# Antibody Fv design against a Collimonas DUF971 family protein

An aspartate near the N-terminus of the target, a DUF971 family protein from Collimonas, stands out for drawing two basic antibody side chains at once. All structures and binding effects described here come from computation, not experiment.

Target sequence: MKQVDTLSYLRNSNLLEIIRLDGSCLQITGRKLRLACRCGDCCSDRQQDLPPVDAEPAFKVEAVEAVGSYGIRLFFEDGHNRGIYPWSYLEQIGDMDIERRLPI

Starting Fv: VH: QVQLQQPGAEVVKPGASVRLSCKASGYTFTGFSINWVKQRPGQGLEWIGNIDPKNGKTNHNEKFKSKATLTADTSSSTAYMQLSSLTSDDSAVYYCARSLGPRGLFKYWGQGTTLTVSS VL: DVQMTQSPASLSVSVGETVTITCRASENADEPYAWYQQKQGKSPQLLVYASLNEAAGVPSRFSGSGSGTQYSLKINSLQSEDFGSYYCQHWSGGVATFGSGTKLEIK

This is the structural model for those sequences.
């Protein structure tokens, strides 16, 4: 696992950026982050086949909070804030194809 | 811990050249660009140029294109700036700074080298 | 070559006031301007970029805004440690340009 140099939220681009100590970079859109949320409510919604959230504020990250050395918590502009994202999960999200072509 | 080490001072004569060094530690040297910034006493910051240590590519502020030559030695994790044909206008503090990844944001700075051009 | 205008050049204000520093460029940047703070006799420090303060470094009273060719740094409820010089930075095509600087002094 590569060590993180810097985590930033790029507000104008709505991108979470993780820069590693080797200079490699992971960028994840706010939309991808929201659609990948693993909080209890989001998991429950998926299990019930409820449609995914579909409003612009839901995809815009308002704040980022560190959760010890484990990962981050994201705060979205629609008030959604229960999602915890471990570093390893952020790597997985970066590889996911969950945007426009999600099998909803 | 990311660090950029620069000599504190250099004194040189007019007309000479000098090579300023910036030794990096605490990260993969070839992963980030090194930028050089000039600041005369009591004045603002001027960007001189940068170098990508991975491939040796450089960009320059047009004002410094003939004045400054940027190189990097990956075996010693050290970036260099050579200043030529020195005049009193070249007397300044020179900083090196590491980018924040592919973008031109300067997260880590050296302490600066004070260059005095004096007869 | 990018032409940068930073204003004001200097400002004398009291603790608790709100300050806005503005930078304008002749061309759009590839990304929002970076802002640097420099204390007397010290290296500059990256203060704000991308409109999100780092958890470990920058107080929430600092905020950046803007788009296109104009960006601003706002400092709410100024503290005594905020006095010093401030620089914006334009970035485009691998080339950086600093604003001329703003010296923020205690009234």
């Amino acid at each position: 696992m590569k060590q993180v140099d810097t985590l930033s939220y790029l507000r104008n681009s709505n991108l979470l950026e993780i820069i590693r100590l080797d200079g490699s970079c992971l960028q994840i859109t706010g939309r991808k982050l929201r659609l990948a949320c693993r909080c209890g409510d989001c998991c429950s919604d998926r299990q019930q086949d409820l449609p995914p959230v579909d409003a612009e504020p839901a995809f815009k990250v308002e704040a980022v909070e560190a959760v010890g050395s484990y990962g981050i918590r994201l705060f979205f502009e629609d008030g959604h804030n229960r999602g915890i994202y471990p570093w390893s999960y952020l790597e997985q999200i970066g590889d996911m194809d969950i945007e426009r072509r999600l099998p909803i | 811990q990311v660090q950029l080490q620069q000599p504190g001072a250099e004194v040189v004569k007019p007309g000479a050249s000098v090579r300023l060094s910036c030794k990096a530690s605490g990260y993969t040297f070839t992963g980030f660009s090194i930028n050089w910034v000039k600041q005369r006493p009591g004045q603002g910051l001027e960007w001189i140029g940068n170098i990508d240590p991975k491939n040796g590519k450089t960009n320059h502020n047009e004002k410094f294109k003939s004045k400054a030559t940027l190189t990097a030695d990956t075996s010693s994790s050290t970036a260099y700036m050579q200043l030529s044909s020195l005049t009193s206008d070249d007397s300044a503090v020179y900083y090196c700074a590491r980018s924040l990844g592919p973008r031109g944001l300067f997260k880590y700075w050296g302490q600066g080298t004070t260059l005095t051009v004096s007869s | 070559d990018v032409q940068m205008t930073q204003s004001p050049a200097s400002l004398s204000v009291s603790v608790g006031e709100t300050v806005t520093i503005t930078c304008r460029a002749s061309e759009n940047a590839d990304e929002p301007y970076a802002w640097y703070q420099q204390k007397q006799g010290k290296s500059p420090q990256l203060l704000v970029y991308a409109s999100l303060n780092e958890a470990a470094g920058v107080p929430s009273r600092f905020s950046g805004s803007g788009s296109g060719t104009q960006y601003s740094l706002k400092i709410n409820s100024l503290q005594s440690e905020d006095f010093g010089s401030y620089y914006c930075q334009h970035w485009s095509g691998g080339v950086a340009t600093f604003g001329s600087g703003t010296k923020l002094e205690i009234k």

Numbering is sequential along each chain. Antibody residues are marked VH or VL, and unmarked contact partners belong to the target.

Initially, VH Arg98 and VH Lys107 form salt bridges with that aspartate, Asp5, while VH Arg103 pairs with Glu17. VH Phe32 lies against Ile19, Leu21 and Gly23, and VL Tyr49 hydrogen-bonds to Ser8. This design is the current lead at the outset.

## 1. VH Leu100

According to the structural model, isoleucine in place of VH Leu100 leaves binding essentially unaffected. This CDR-H3 leucine contacts Thr6 and Ile19, whereas isoleucine keeps only Ile19. Either aliphatic shape apparently suits that hydrophobic neighbor. The current lead retains leucine.

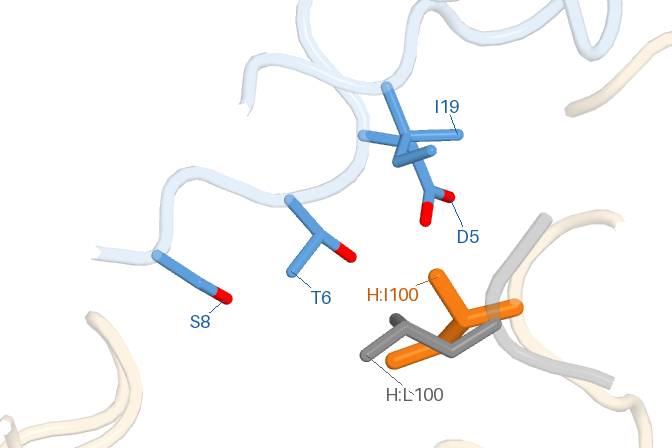
Isoleucine in place of VH Leu100 near target Asp5, Thr6, Ser8 and Ile19, with the old side chain gray, the new one orange and target residues blue. Only one of the repeated predictions is pictured each time, with dashes for its possible hydrogen bonds; the text counts only contacts that most of the models share.

## 2. VL Glu31 and Glu54

If we introduce aspartate in place of VL Glu31 and arginine in place of VL Glu54, we see tighter predicted binding. Neither new residue holds a steady target contact, and Glu54 only grazes Leu7 and Ser8 beforehand. Elsewhere, VL Asn53 gains contact with Ser8 and a hydrogen bond to the Tyr9 backbone, while VH Leu100 loses Ile19. The benefit may be indirect and cannot be assigned to either substitution. Both carry forward.

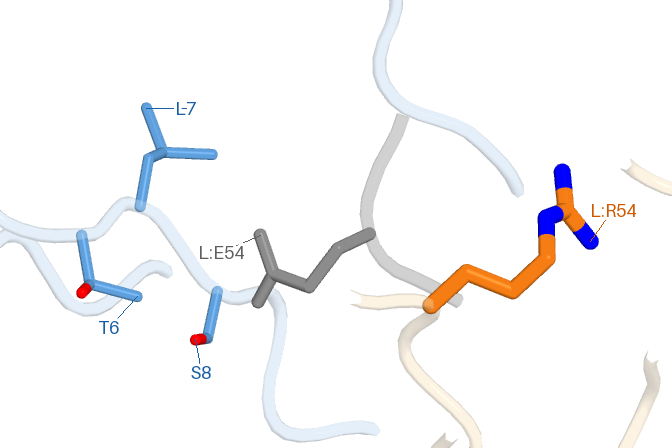
Arginine in place of VL Glu54, with target Thr6, Leu7 and Ser8.

## 3. VH Tyr27

Our model suggests that glutamate in place of VH Tyr27 severely hinders recognition of the target. The tyrosine only brushes Leu21, and the mutant has no reliable bound arrangement. So small a contact hardly explains the loss, though the ring may support the shape of CDR-H1. Tyrosine stays.

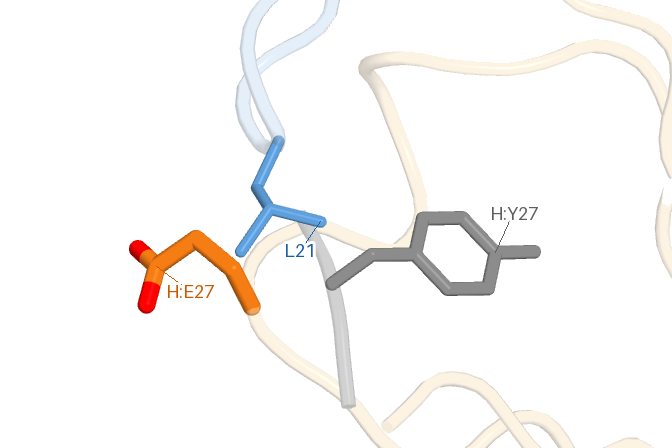
Glutamate in place of VH Tyr27, overlaid on the earlier design's pose beside target Leu21.

## 4. VL Ser51

According to the structural model, aspartate in place of VL Ser51 increases binding. Serine at this CDR-L2 position scarcely reaches Arg11, but aspartate rests against it. A carboxylate beside a positive side chain is a plausible reason for the gain. This mutant becomes the current lead.

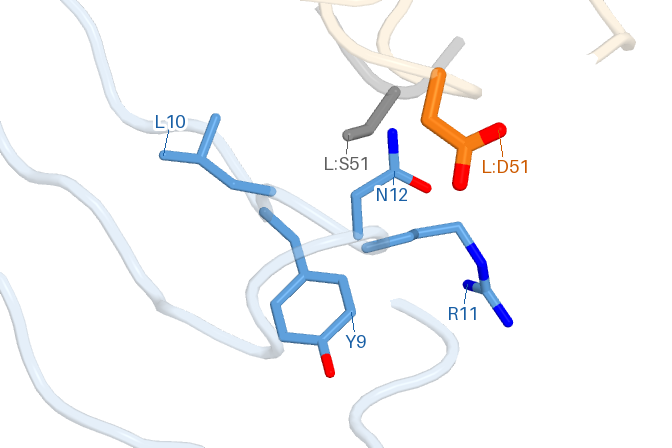
Aspartate in place of VL Ser51, with target Tyr9, Leu10, Arg11 and Asn12.

## 5. VH Gly26 and Lys107, VL Asn53

With serine in place of VH Gly26, arginine in place of VH Lys107 and aspartate in place of VL Asn53, we expect looser binding. VH position 26 remains marginal to Leu21. Lysine's salt bridge and hydrogen bonds to Asp5 and Thr6 disappear, although arginine keeps the charge. VL Asp53 bonds to the Leu10 backbone instead of Tyr9 and loses Ser8. Either disruption could be responsible, and the current lead stands.

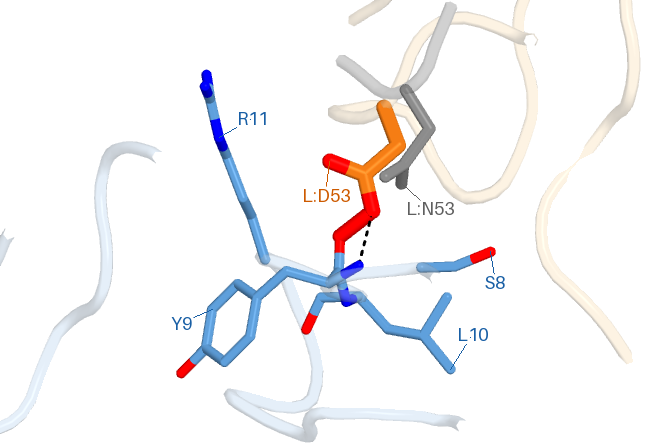
Aspartate in place of VL Asn53, with target Ser8, Tyr9, Leu10 and Arg11.

## 6. VH Gly101 and Arg103, VL Asp51

Our model suggests that threonine in place of VH Gly101, asparagine in place of VH Arg103 and serine in place of VL Asp51 together greatly hinder recognition. The mutant cannot be placed with confidence. It removes the charged partners of both Glu17 and Arg11, and adds bulk where glycine skims Ile19. Their separate costs are unknown, and none is kept.

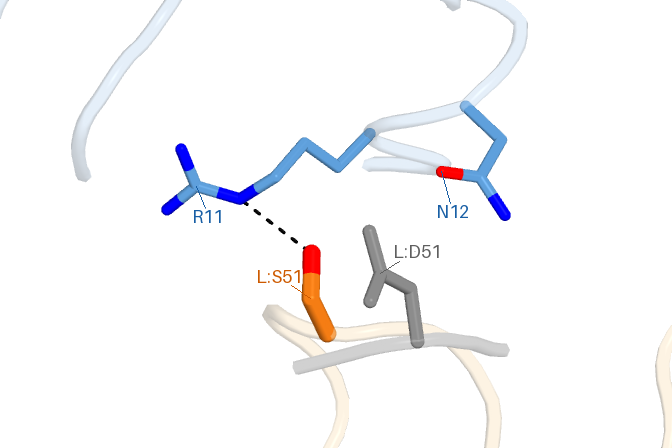
Serine in place of VL Asp51, with target Arg11 and Asn12.

## 7. VH Thr28 and Lys107, VL Tyr49

According to the structural model, arginine in place of VH Thr28, proline in place of VH Lys107 and aspartate in place of VL Tyr49 sharply decrease binding. No dependable pose emerges. In the current lead, Thr28 touches Asp22 and shares a backbone hydrogen bond with Leu21, Lys107 holds Asp5 and Thr6, and Tyr49 bonds to Ser8. Disturbing three attachment points at once probably accounts for the loss. The mutant is dropped.

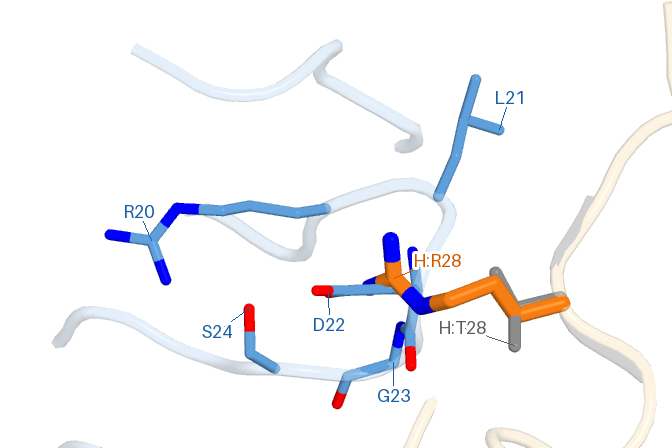
Arginine in place of VH Thr28, overlaid on the earlier design's pose beside target Arg20 through Ser24.

## 8. VH Tyr108

If we introduce phenylalanine in place of VH Tyr108, we see much looser predicted binding. Only a hydroxyl is removed from a residue at the fringe of Asp5, yet the complex becomes too uncertain to interpret. The contacts do not explain an effect this large. Tyrosine is retained.

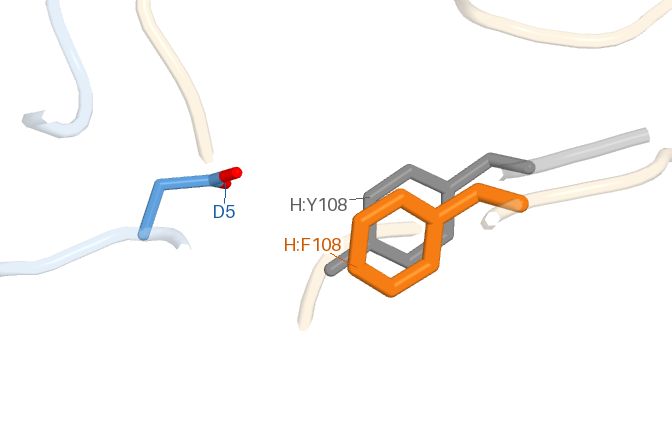
Phenylalanine in place of VH Tyr108, with target Asp5.

## 9. VH Pro102, VL Asp30 and Pro32

Our model suggests that histidine in place of VH Pro102, serine in place of VL Asp30 and aspartate in place of VL Pro32 enhance recognition. VH position 102 trades faint contacts with Glu17 and Ile19 for one with Gly23, and VL position 32 loses its slight touch on Asn12.

However, VL Ser30 gains a backbone hydrogen bond to Asn12. The neighboring VL Asp31 now contacts Leu10 and bonds to the backbones of Arg11 and Asn12. Replacing the CDR-L1 proline may let this loop settle against the target, but no substitution is tested alone. All three enter the current lead.

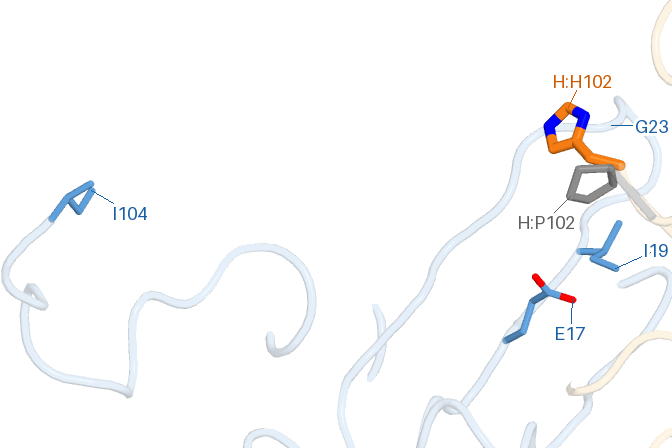
Histidine in place of VH Pro102, with target Glu17, Ile19, Gly23 and Ile104.

## 10. VH Gly31, VL Tyr49

According to the structural model, serine in place of VH Gly31 and valine in place of VL Tyr49 greatly decrease binding. The mutant's position on the target is unresolved. Valine lacks the reach and hydroxyl with which tyrosine engages Ser8, while serine might crowd the spot where glycine borders Asp22 and Gly23. Neither carries forward.

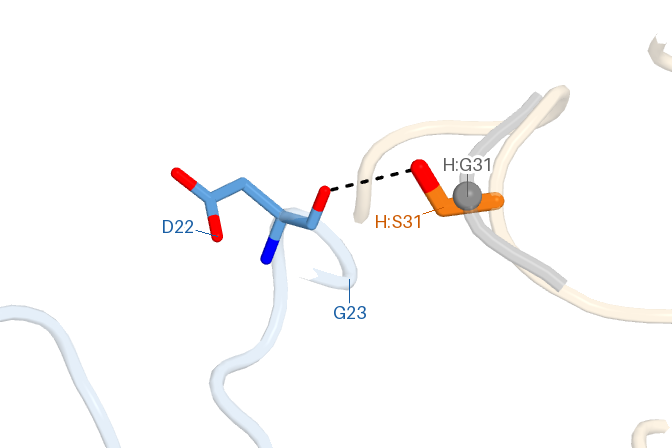
Serine in place of VH Gly31, with target Asp22 and Gly23.

## 11. VH Phe32

Introducing tyrosine in place of VH Phe32 gives much looser predicted binding. The ring keeps Ile19 and Gly23 but loses Leu21, while gaining hydrogen bonds to Asp5 and the Arg20 backbone. VL Asp51 also gains close contact with Arg11. The new bonds may fail to repay the cost of putting a hydroxyl into a largely nonpolar patch. Phenylalanine stays.

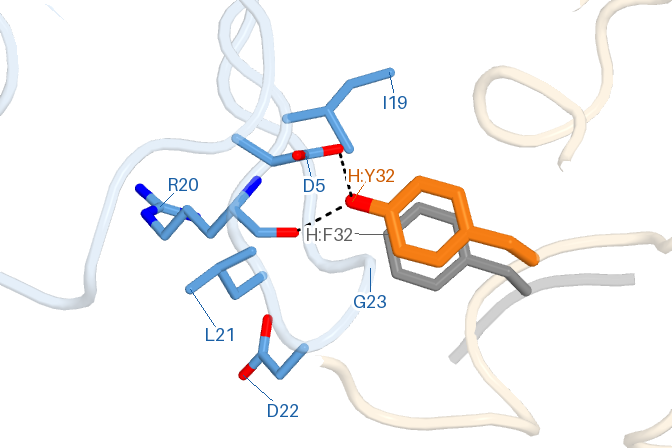
Tyrosine in place of VH Phe32, with target Asp5 and Ile19 through Gly23.

## 12. VH Arg98, VL Tyr49

Our model suggests that leucine in place of VH Arg98 and histidine in place of VL Tyr49 hinder recognition. Leucine gives up the Asp5 salt bridge, and histidine only grazes Ser8. VH Tyr108 picks up a hydrogen bond to Asp5, but VH Phe32 loses Leu21 and VL Leu52 loses Tyr9. The new neutral bond apparently cannot offset these losses, and the current lead is unchanged.

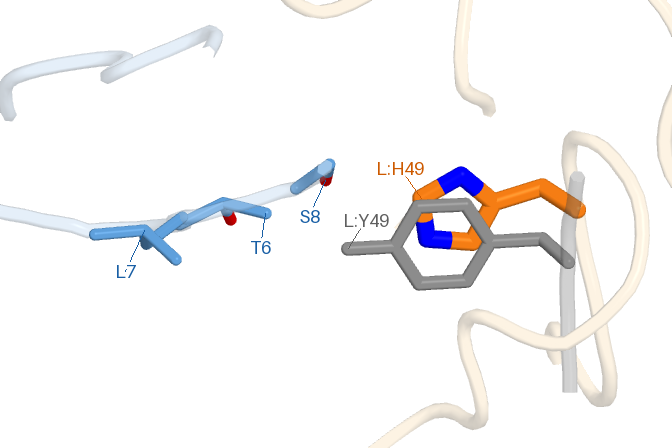
Histidine in place of VL Tyr49, with target Thr6, Leu7 and Ser8.

## 13. VH Arg103, VL Asn53

According to the structural model, asparagine in place of VH Arg103 and histidine in place of VL Asn53 markedly decrease binding. Histidine preserves the Ser8 contact and Tyr9 backbone bond, and also leans on Tyr9. The short, neutral VH Asn103 loses both Leu10 and the Glu17 salt bridge, making it the likelier cause, although it is never tested alone. Both are discarded.

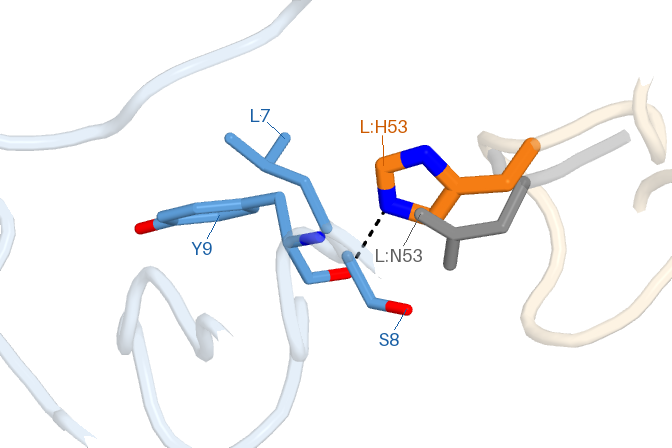
Histidine in place of VL Asn53, with target Leu7, Ser8 and Tyr9.

## 14. VL Ser30 and Tyr49

If we introduce glutamine in place of VL Ser30 and threonine in place of VL Tyr49, we expect far looser binding. The backbone bond to Asn12 disappears, and threonine, despite its hydroxyl, seems too short to hold Ser8. VL Asp31 also loses Leu10 and its Arg11 backbone bond, and VH Arg103 loses its Glu17 salt bridge, suggesting a wider shift. The current lead remains.

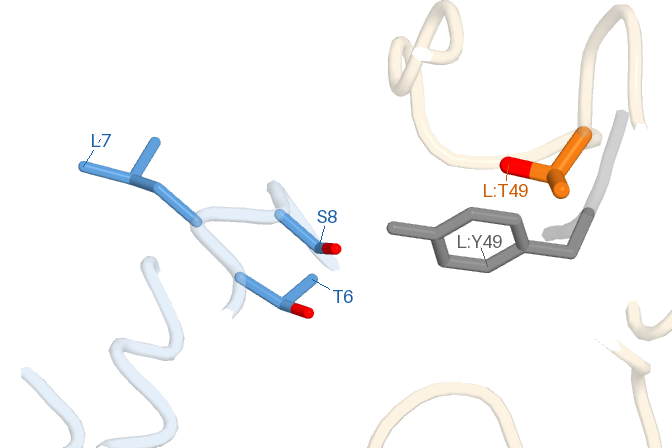
Threonine in place of VL Tyr49, with target Thr6, Leu7 and Ser8.

## 15. VH Tyr27 and Arg98

Our model suggests that methionine in place of VH Tyr27 and proline in place of VH Arg98 strongly hinder recognition. Methionine, like tyrosine, only skims Leu21. Proline forfeits the Asp5 salt bridge and may distort the base of CDR-H3. VH Tyr108 again bonds to Asp5, but VH Phe32 loses Ile19 and VL Asp51 loses a salt bridge to Arg11. Neither substitution is kept.

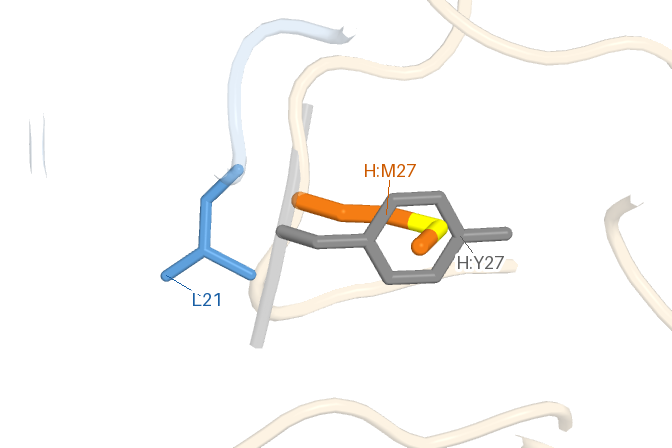
Methionine in place of VH Tyr27, with target Leu21.

## What the predictions favor

The best design is mutant 9, which includes the substitutions from mutants 2 and 4. Its predicted binding is far better than that of the starting Fv, and its modelled interface is moderately confident.

Final Fv: VH: QVQLQQPGAEVVKPGASVRLSCKASGYTFTGFSINWVKQRPGQGLEWIGNIDPKNGKTNHNEKFKSKATLTADTSSSTAYMQLSSLTSDDSAVYYCARSLGHRGLFKYWGQGTTLTVSS VL: DVQMTQSPASLSVSVGETVTITCRASENASDDYAWYQQKQGKSPQLLVYADLNRAAGVPSRFSGSGSGTQYSLKINSLQSEDFGSYYCQHWSGGVATFGSGTKLEIK

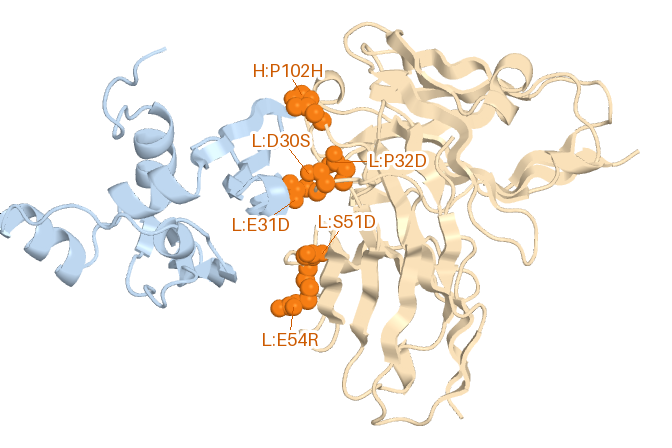
The final complex, with the target pale blue, the Fv pale orange and side chains that differ from the start as orange spheres.

The predictions favor complementary charges at three target sites: VH Arg98 and Lys107 at Asp5, VH Arg103 at Glu17, and VL Asp51 at Arg11. The patch around Ile19 and Leu21 suits nonpolar side chains, with phenylalanine at VH 32 and leucine or isoleucine at VH 100. VH Thr28 adds a backbone bond beside them.

From Ser8 to Ser13, the target offers hydrogen bonds, many through its backbone. These favor the long, hydroxyl-bearing VL Tyr49 and the compact, polar VL Asn53, Ser30 and Asp31, the last reaching Arg11, Asn12 and Ser13. VL Leu52 adds packing against Tyr9 and Arg11.

Avoid adding a hydroxyl to VH Phe32, removing one from VH Tyr108, or making VH Tyr27 acidic, since each alone greatly weakens predicted binding. Every mutant that replaces VL Tyr49 or one of the three basic VH residues also fares worse, although that evidence comes entirely from combined substitutions.